Scientist: What surface of the target does this binder cover?

Colleague: A largely hydrophobic patch on a Uma2 family endonuclease from Moraxella bovis, spanning exposed strand edges, a helix and the N-terminal loop. Every structure and binding effect here comes from computation rather than experiment.

Scientist: The target sequence is MVFDKTDVKGDDIFATKPVIMFEILTHKNKHLLNAKFEHYQKIDTLQEYVLVDLNNPQILVYRKDNHWQKELLSFDDKLYLKSVDYTVKVADIYENIEF

The starting nanobody is EVQLVESGGGLVQAGDSLRLSCTASGRTLLILRMAWFRQAPGKEREFVSVIRWQTGRTDYADSVRGRFSISADSAKNTVYLQMNSLKPEDTAVYYCAVRGLFGGSGGNTWILYIHWGQGTQVTVSS

Predicted structure:
Amino acid sequence: MVFDKTDVKGDDIFATKPVIMFEILTHKNKHLLNAKFEHYQKIDTLQEYVLVDLNNPQILVYRKDNHWQKELLSFDDKLYLKSVDYTVKVADIYENIEF
Amino acid sequence: EVQLVESGGGLVQAGDSLRLSCTASGRTLLILRMAWFRQAPGKEREFVSVIRWQTGRTDYADSVRGRFSISADSAKNTVYLQMNSLKPEDTAVYYCAVRGLFGGSGGNTWILYIHWGQGTQVTVSS
Repeated sequence: MVFDKTDVKGDDIFATKPVIMFEILTHKNKHLLNAKFEHYQKIDTLQEYVLVDLNNPQILVYRKDNHWQKELLSFDDKLYLKSVDYTVKVADIYENIEF
Repeated sequence: EVQLVESGGGLVQAGDSLRLSCTASGRTLLILRMAWFRQAPGKEREFVSVIRWQTGRTDYADSVRGRFSISADSAKNTVYLQMNSLKPEDTAVYYCAVRGLFGGSGGNTWILYIHWGQGTQVTVSS
């Protein structure tokens, strides 16, 4: 969702009602991936779940509106966050992560 | 935990100018947009202005276009609202809002949400 002059509510998106979640995938937490993702799918508000892979510069995108099917994006791609109509470069995501 | 620190509100006379600022701090992966909203007593909160963080593209409510200007200092995670030619109708609590990917303490998890400031009062007397 986009801030503009027609968005007069200012939306009630709060940390307890996530719409989008990113998770950093490491070799230490890789074996927990399925359990975490299954839990997140039960969150009614969640529309997109993004895994940022530190082992290989790519991201995995899962979207509620296509039944949580995996979409793979490479470092040079752009990530479109459909639920908020926003595009971000994958490279910028990696630049902002502290390892 | 994200924190928003707003400043610059006050009591002024019609025709005066004020500059509001809002600084976002805390664990932040991405800031997507920063915006100003306002709420007058007995009215719904209304959009004032927005800036897209990465492109600098701005937009304004029709009621303030040409009088208010939003700008950003991305190095400081700070947004400004320059308010010129103030009118009594501009009297409201002004809220900073930031939409971004924010993290909790000590985690690998980041959540996209809108965090709201506590607001700063602007009062314009005739």

Numbering runs sequentially along each chain, with no antibody scheme. How is I31W/N108W expected to bind relative to that start?

Colleague: Likely worse. The binder's N108, in CDR3, pairs backbones with target I24 and packs against it, while I31 in CDR1 grazes target Y86. With both tryptophans, no reliable complex emerges. Their bulk may be hard to accommodate, but either could be responsible.

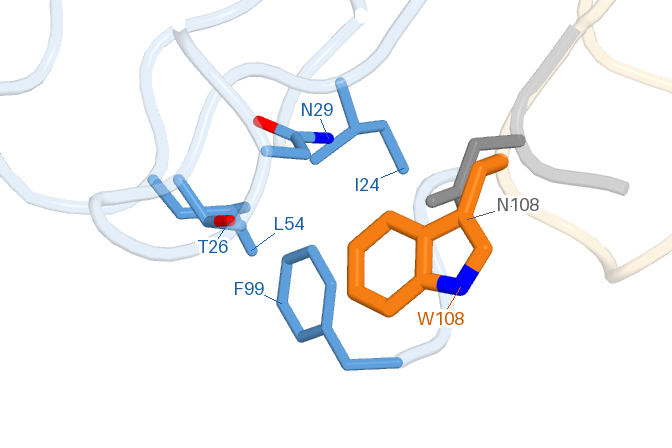
N108W near target I24, T26 and N29, with the old side chain gray, the new one orange and target residues blue. The close-ups each come from a single predicted structure, whose polar contacts are dashed; the text goes by what most predictions agree on, which may be fewer bonds.

Scientist: What happens to binding with Q54D/Y113R?

Colleague: It's predicted to improve, making this the incumbent, our best design so far. In CDR2, Q54 only brushes the target, whereas the shorter aspartate settles against target Y86. In CDR3, Y113 rests on target I13 and A15, while arginine lightly touches target D11. Opposite charges may help there, though neither mutation can take sole credit.

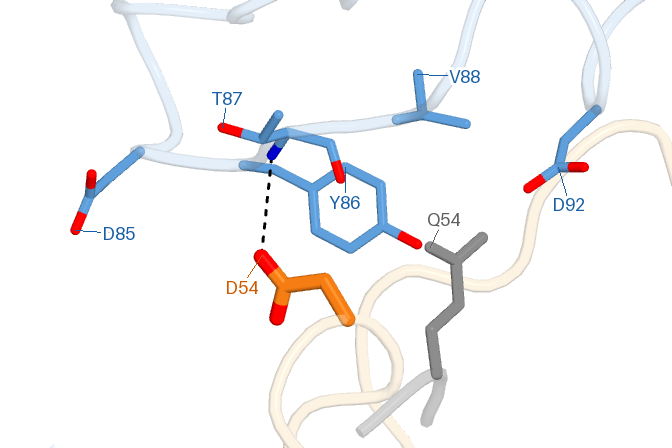
Q54D beside target Y86, T87, V88 and D92.

Scientist: Does L30R make the binder less effective?

Colleague: Yes, far less by prediction. L30 in CDR1 nestles against target F22 and V88, and the arginine variant can't be placed with confidence. Burying a charge among those nonpolar side chains is probably costly.

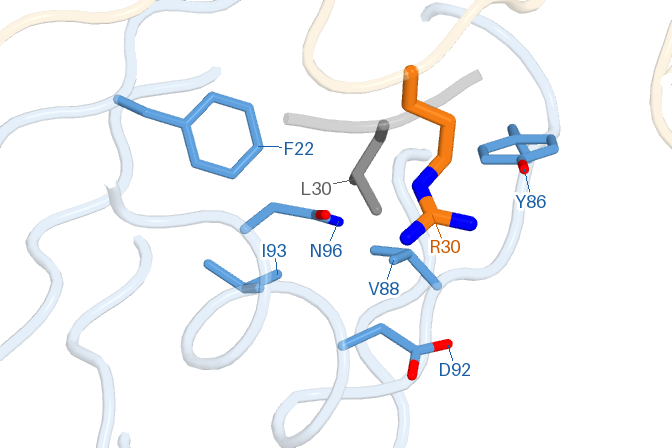
L30R near target F22, V88 and I93.

Scientist: Does R52K/W110V leave binding intact?

Colleague: No, predicted binding is severely impaired, and the docking becomes uncertain. R52 in CDR2 makes a salt bridge and a hydrogen bond to target D85. W110 in CDR3 pairs backbones with target F22 and covers target I24. Lysine keeps the charge while valine removes a large ring, so I suspect the latter, without proof.

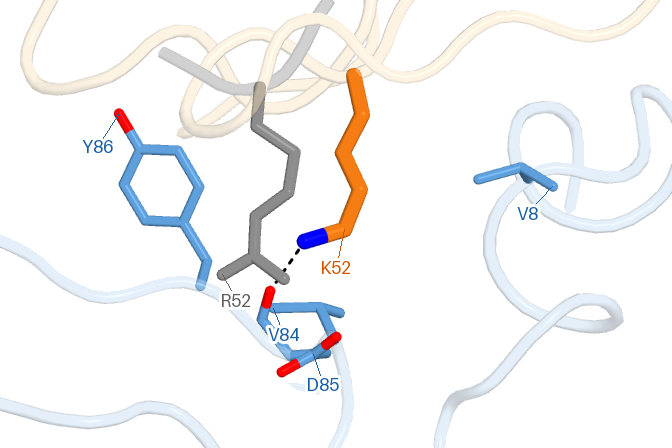
R52K beside target D85 and Y86.

Scientist: How would W110F/I111V change engagement with the target?

Colleague: Modelled engagement strengthens greatly, giving a new incumbent. F110 keeps tryptophan's contacts with target F22 and I24, and V111 keeps isoleucine's with target P18 and M21. Smaller side chains may seat the strand more comfortably, but the contacts don't explain the gain.

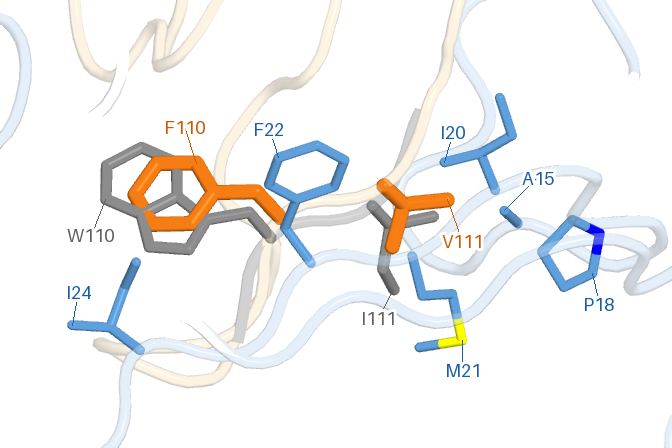
W110F/I111V along target P18, M21, F22 and I24.

Scientist: L29D/I114L: good or bad for binding?

Colleague: Bad; predicted binding plummets, with no dependable binding mode. L29 in CDR1 lies against target F22, N96 and I97, and I114 in CDR3 against target F3, D7 and V8. Aspartate in a greasy site seems the harsher change, although leucine's different branching could matter too.

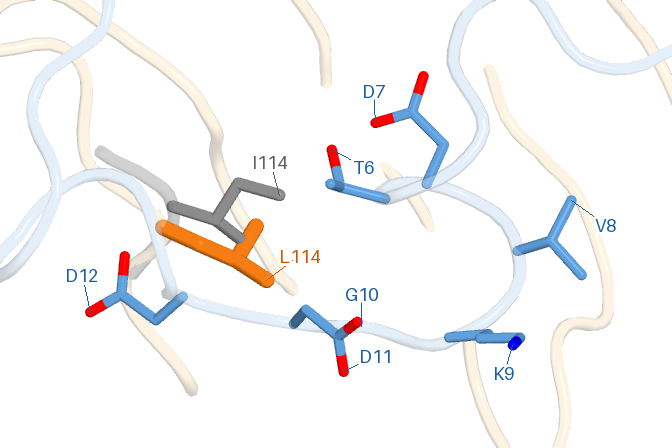
I114L near target D7, V8 and D11.

Scientist: What's the expected outcome of L30G/A97V against the incumbent?

Colleague: Likely impaired. L30 fills the space among target F22, V88 and I93, while glycine merely skims target N96. At the base of CDR3, A97 grazes target F3, and valine reaches target V8. That addition probably can't repay the lost leucine packing.

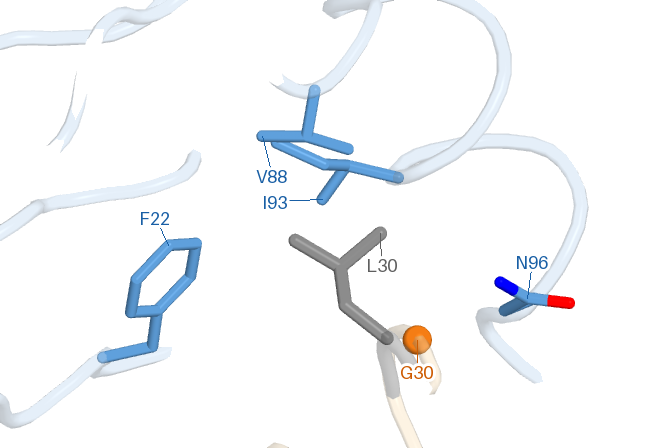
L30G among target F22, V88, I93 and N96.

Scientist: What happens if we go with L29Q/L32I?

Colleague: Computed binding gets much weaker. Q29 still touches target I97, but loses leucine's packing on target F22 and N96 and its backbone hydrogen bond to N96. Also in CDR1, I32 retains target Y86 but gives up target V84. Both polarity and shape may be at fault.

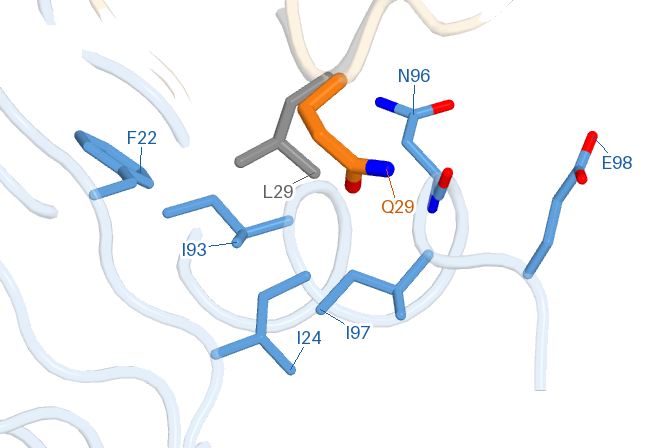
L29Q near target F22, N96 and I97.

Scientist: Is the binder less effective with R57L/F110I?

Colleague: Yes, it's predicted to be much less effective, and its placement is unresolved. R57 in CDR2 has no persistent target contact, whereas F110 sits on the paired strand against target I24. Losing that ring is the likelier cause.

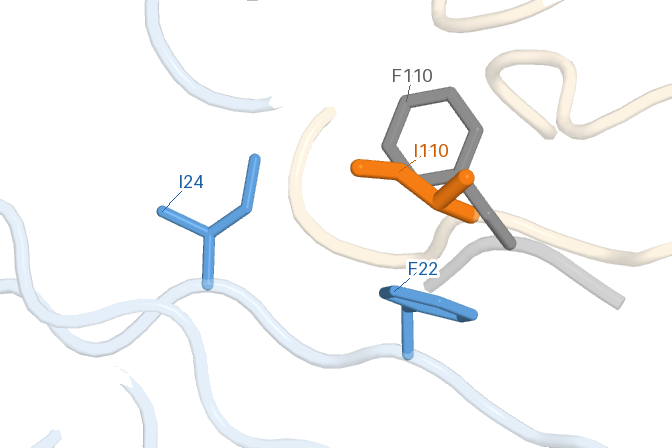
F110I beside target F22 and I24.

Scientist: Does R57L/F110L preserve binding?

Colleague: No, expected binding falls sharply. Here L110 keeps the backbone pairing and packs against target F22 and I24, and L57 touches target M1. However, binder L30 loses target F22 and I93. Leucine at 110 appears to hold the pose better than isoleucine, though the shared R57L clouds any comparison with phenylalanine.

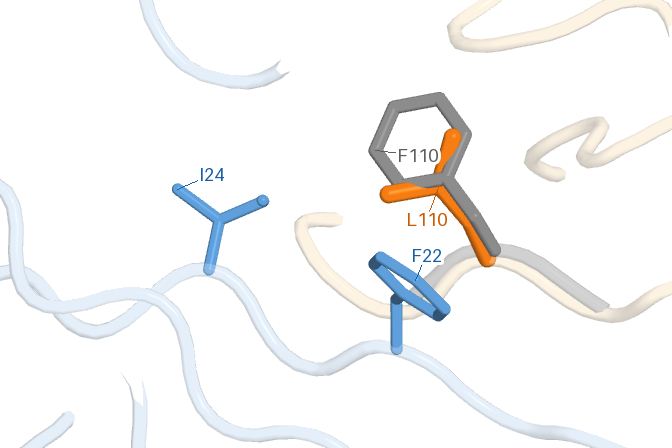
F110L beside target F22 and I24.

Scientist: How would W53Y/F110G alter engagement?

Colleague: It weakens drastically in the prediction, leaving no trustworthy complex. W53 in CDR2 only brushes target Y86, and tyrosine stays aromatic. Glycine at 110 removes the side chain that covers target I24 and may loosen the strand, making it the stronger suspect.

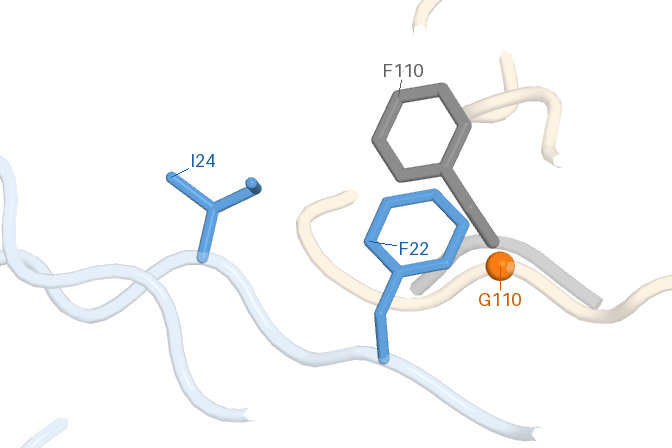
F110G beside target F22 and I24.

Scientist: Is R99L a good idea or a bad one?

Colleague: Good; predicted affinity rises, and it becomes the incumbent. R99 in CDR3 forms a salt bridge with target D7, whereas leucine packs against target F3 and F14. Binder L112 also gains F14, and binder R33 gains hydrogen bonds to the backbone of target V2 and V84. A hydrophobic cluster is apparently worth more here than the ion pair.

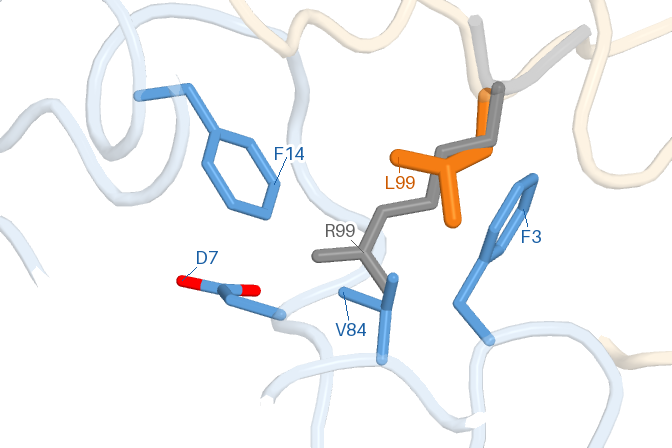
R99L among target F3, D7, F14 and V84.

Scientist: How should L30E/L99N compare with that incumbent?

Colleague: Binding is likely far worse. E30 keeps target V88 and hydrogen-bonds to target N96, but loses target F22 and I93 and brings its negative charge near target D92. N99 keeps target F3 but loses F14. Each mutation puts a polar group in a nonpolar site, so both may contribute.

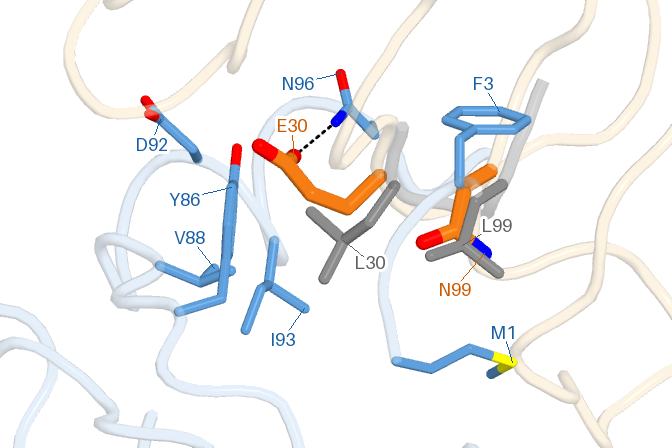
L30E/L99N with target F3, V88, D92 and N96.

Scientist: What does R52D do to binding?

Colleague: Very little, by prediction, so the incumbent stays. Arginine's salt bridge and hydrogen bond to target D85 disappear, and aspartate finds no lasting partner. Binder D54 gains a backbone hydrogen bond to target Y86, which may partly compensate. The salt bridge seems dispensable.

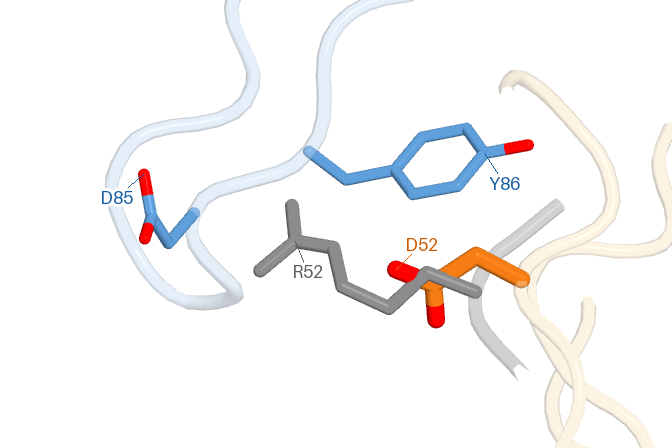
R52D beside target D85 and Y86.

Scientist: Does L32P reduce the binder's effectiveness?

Colleague: Yes, modelled binding is weaker. Leucine spans target V84 and Y86, while proline reaches only Y86, and neighboring binder I31 loses its backbone hydrogen bond to Y86. Proline's rigid ring may distort the loop as well as covering less surface.

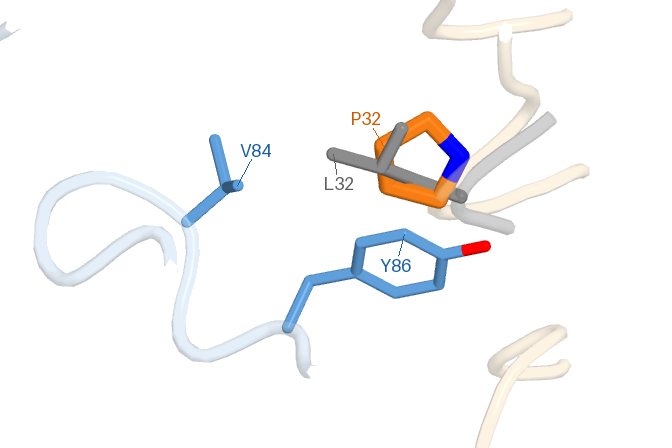
L32P beside target V84 and Y86.

Scientist: Is binding left intact by I31R/L32D?

Colleague: No, it's predicted to suffer heavily, and no convincing arrangement remains. I31 bonds to target Y86 through its backbone, which arginine could in principle still do. L32 uses its hydrocarbon side chain against target V84 and Y86, so aspartate there is plausibly the greater problem.

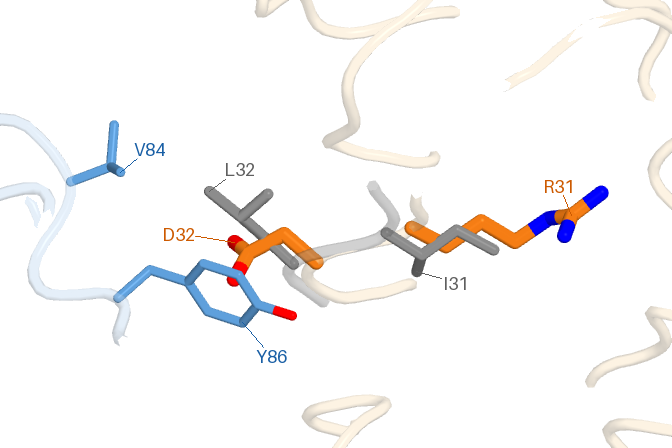
L32D and I31R near target V84 and Y86.

Scientist: How would R33L/A35F affect engagement?

Colleague: Computed engagement weakens. R33 in CDR1 packs on target F3 and hydrogen-bonds to the backbone of target V2 and V84. Leucine's side chain can't make those bonds and touches target Y86 instead. F35 contacts target F3, as alanine does. The missing bonds or the added bulk could account for it.

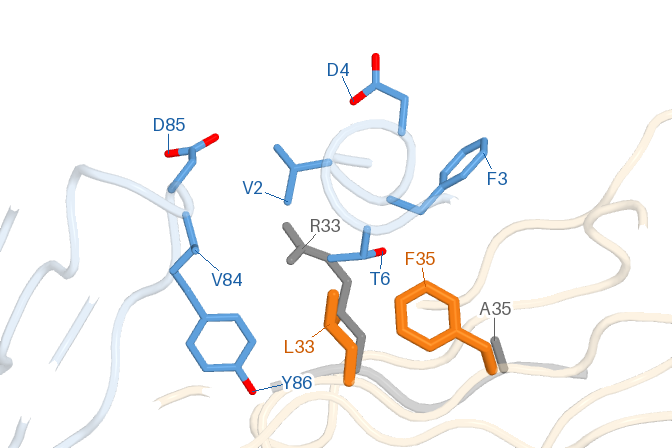
R33L/A35F near target V2, F3, V84 and Y86.

Scientist: And F110V: good or bad?

Colleague: Bad; expected binding drops steeply. F110 pairs with target F22 and covers target I24, but with valine the pose is no longer credible. Valine generally suits strands, so lost side-chain coverage is the likelier reason. This lone mutation supports our suspicion of position 110 in the earlier paired trials.

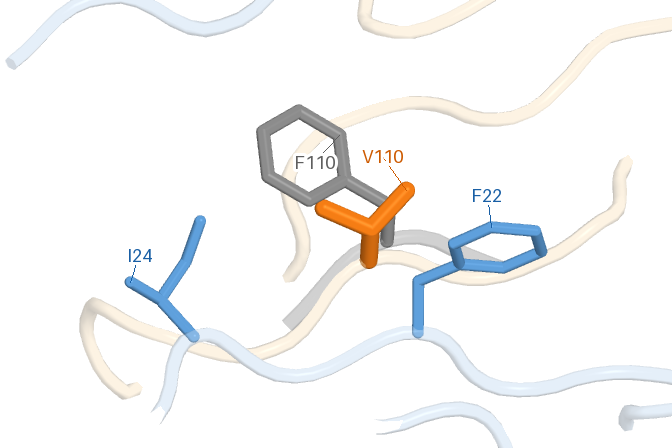
F110V beside target F22 and I24.

Scientist: Which design comes out best overall?

Colleague: The one carrying Q54D/R99L/W110F/I111V/Y113R. It's predicted to bind far better than the start, with a confidently modelled interface.

Its sequence is EVQLVESGGGLVQAGDSLRLSCTASGRTLLILRMAWFRQAPGKEREFVSVIRWDTGRTDYADSVRGRFSISADSAKNTVYLQMNSLKPEDTAVYYCAVLGLFGGSGGNTFVLRIHWGQGTQVTVSS

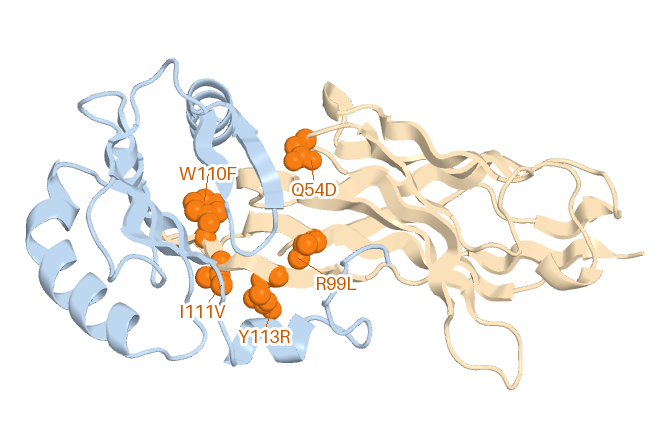
The final complex, with the target pale blue, the binder pale orange and side chains that differ from the start as orange spheres.

Scientist: So what does this target want from a binder?

Colleague: The predictions favor a CDR3 strand that pairs through binder positions 108, 110 and 112 with target I24, F22 and I20. They prefer an aromatic ring at 110, with phenylalanine alongside V111 doing best, and leucine at 99 against target F3 and F14.

In CDR1, they favor leucines at 29, 30 and 32 over the patch formed by target F22, V84, Y86, V88, I93 and I97, and arginine at 33 to reach the target's backbone. D54 and R113 help as a pair, while the salt bridge from 52 looks optional. They argue against charged or polar groups at those leucine sites, glycine at 30, proline at 32 and nonaromatic residues at 110, though much of that evidence comes from paired mutations.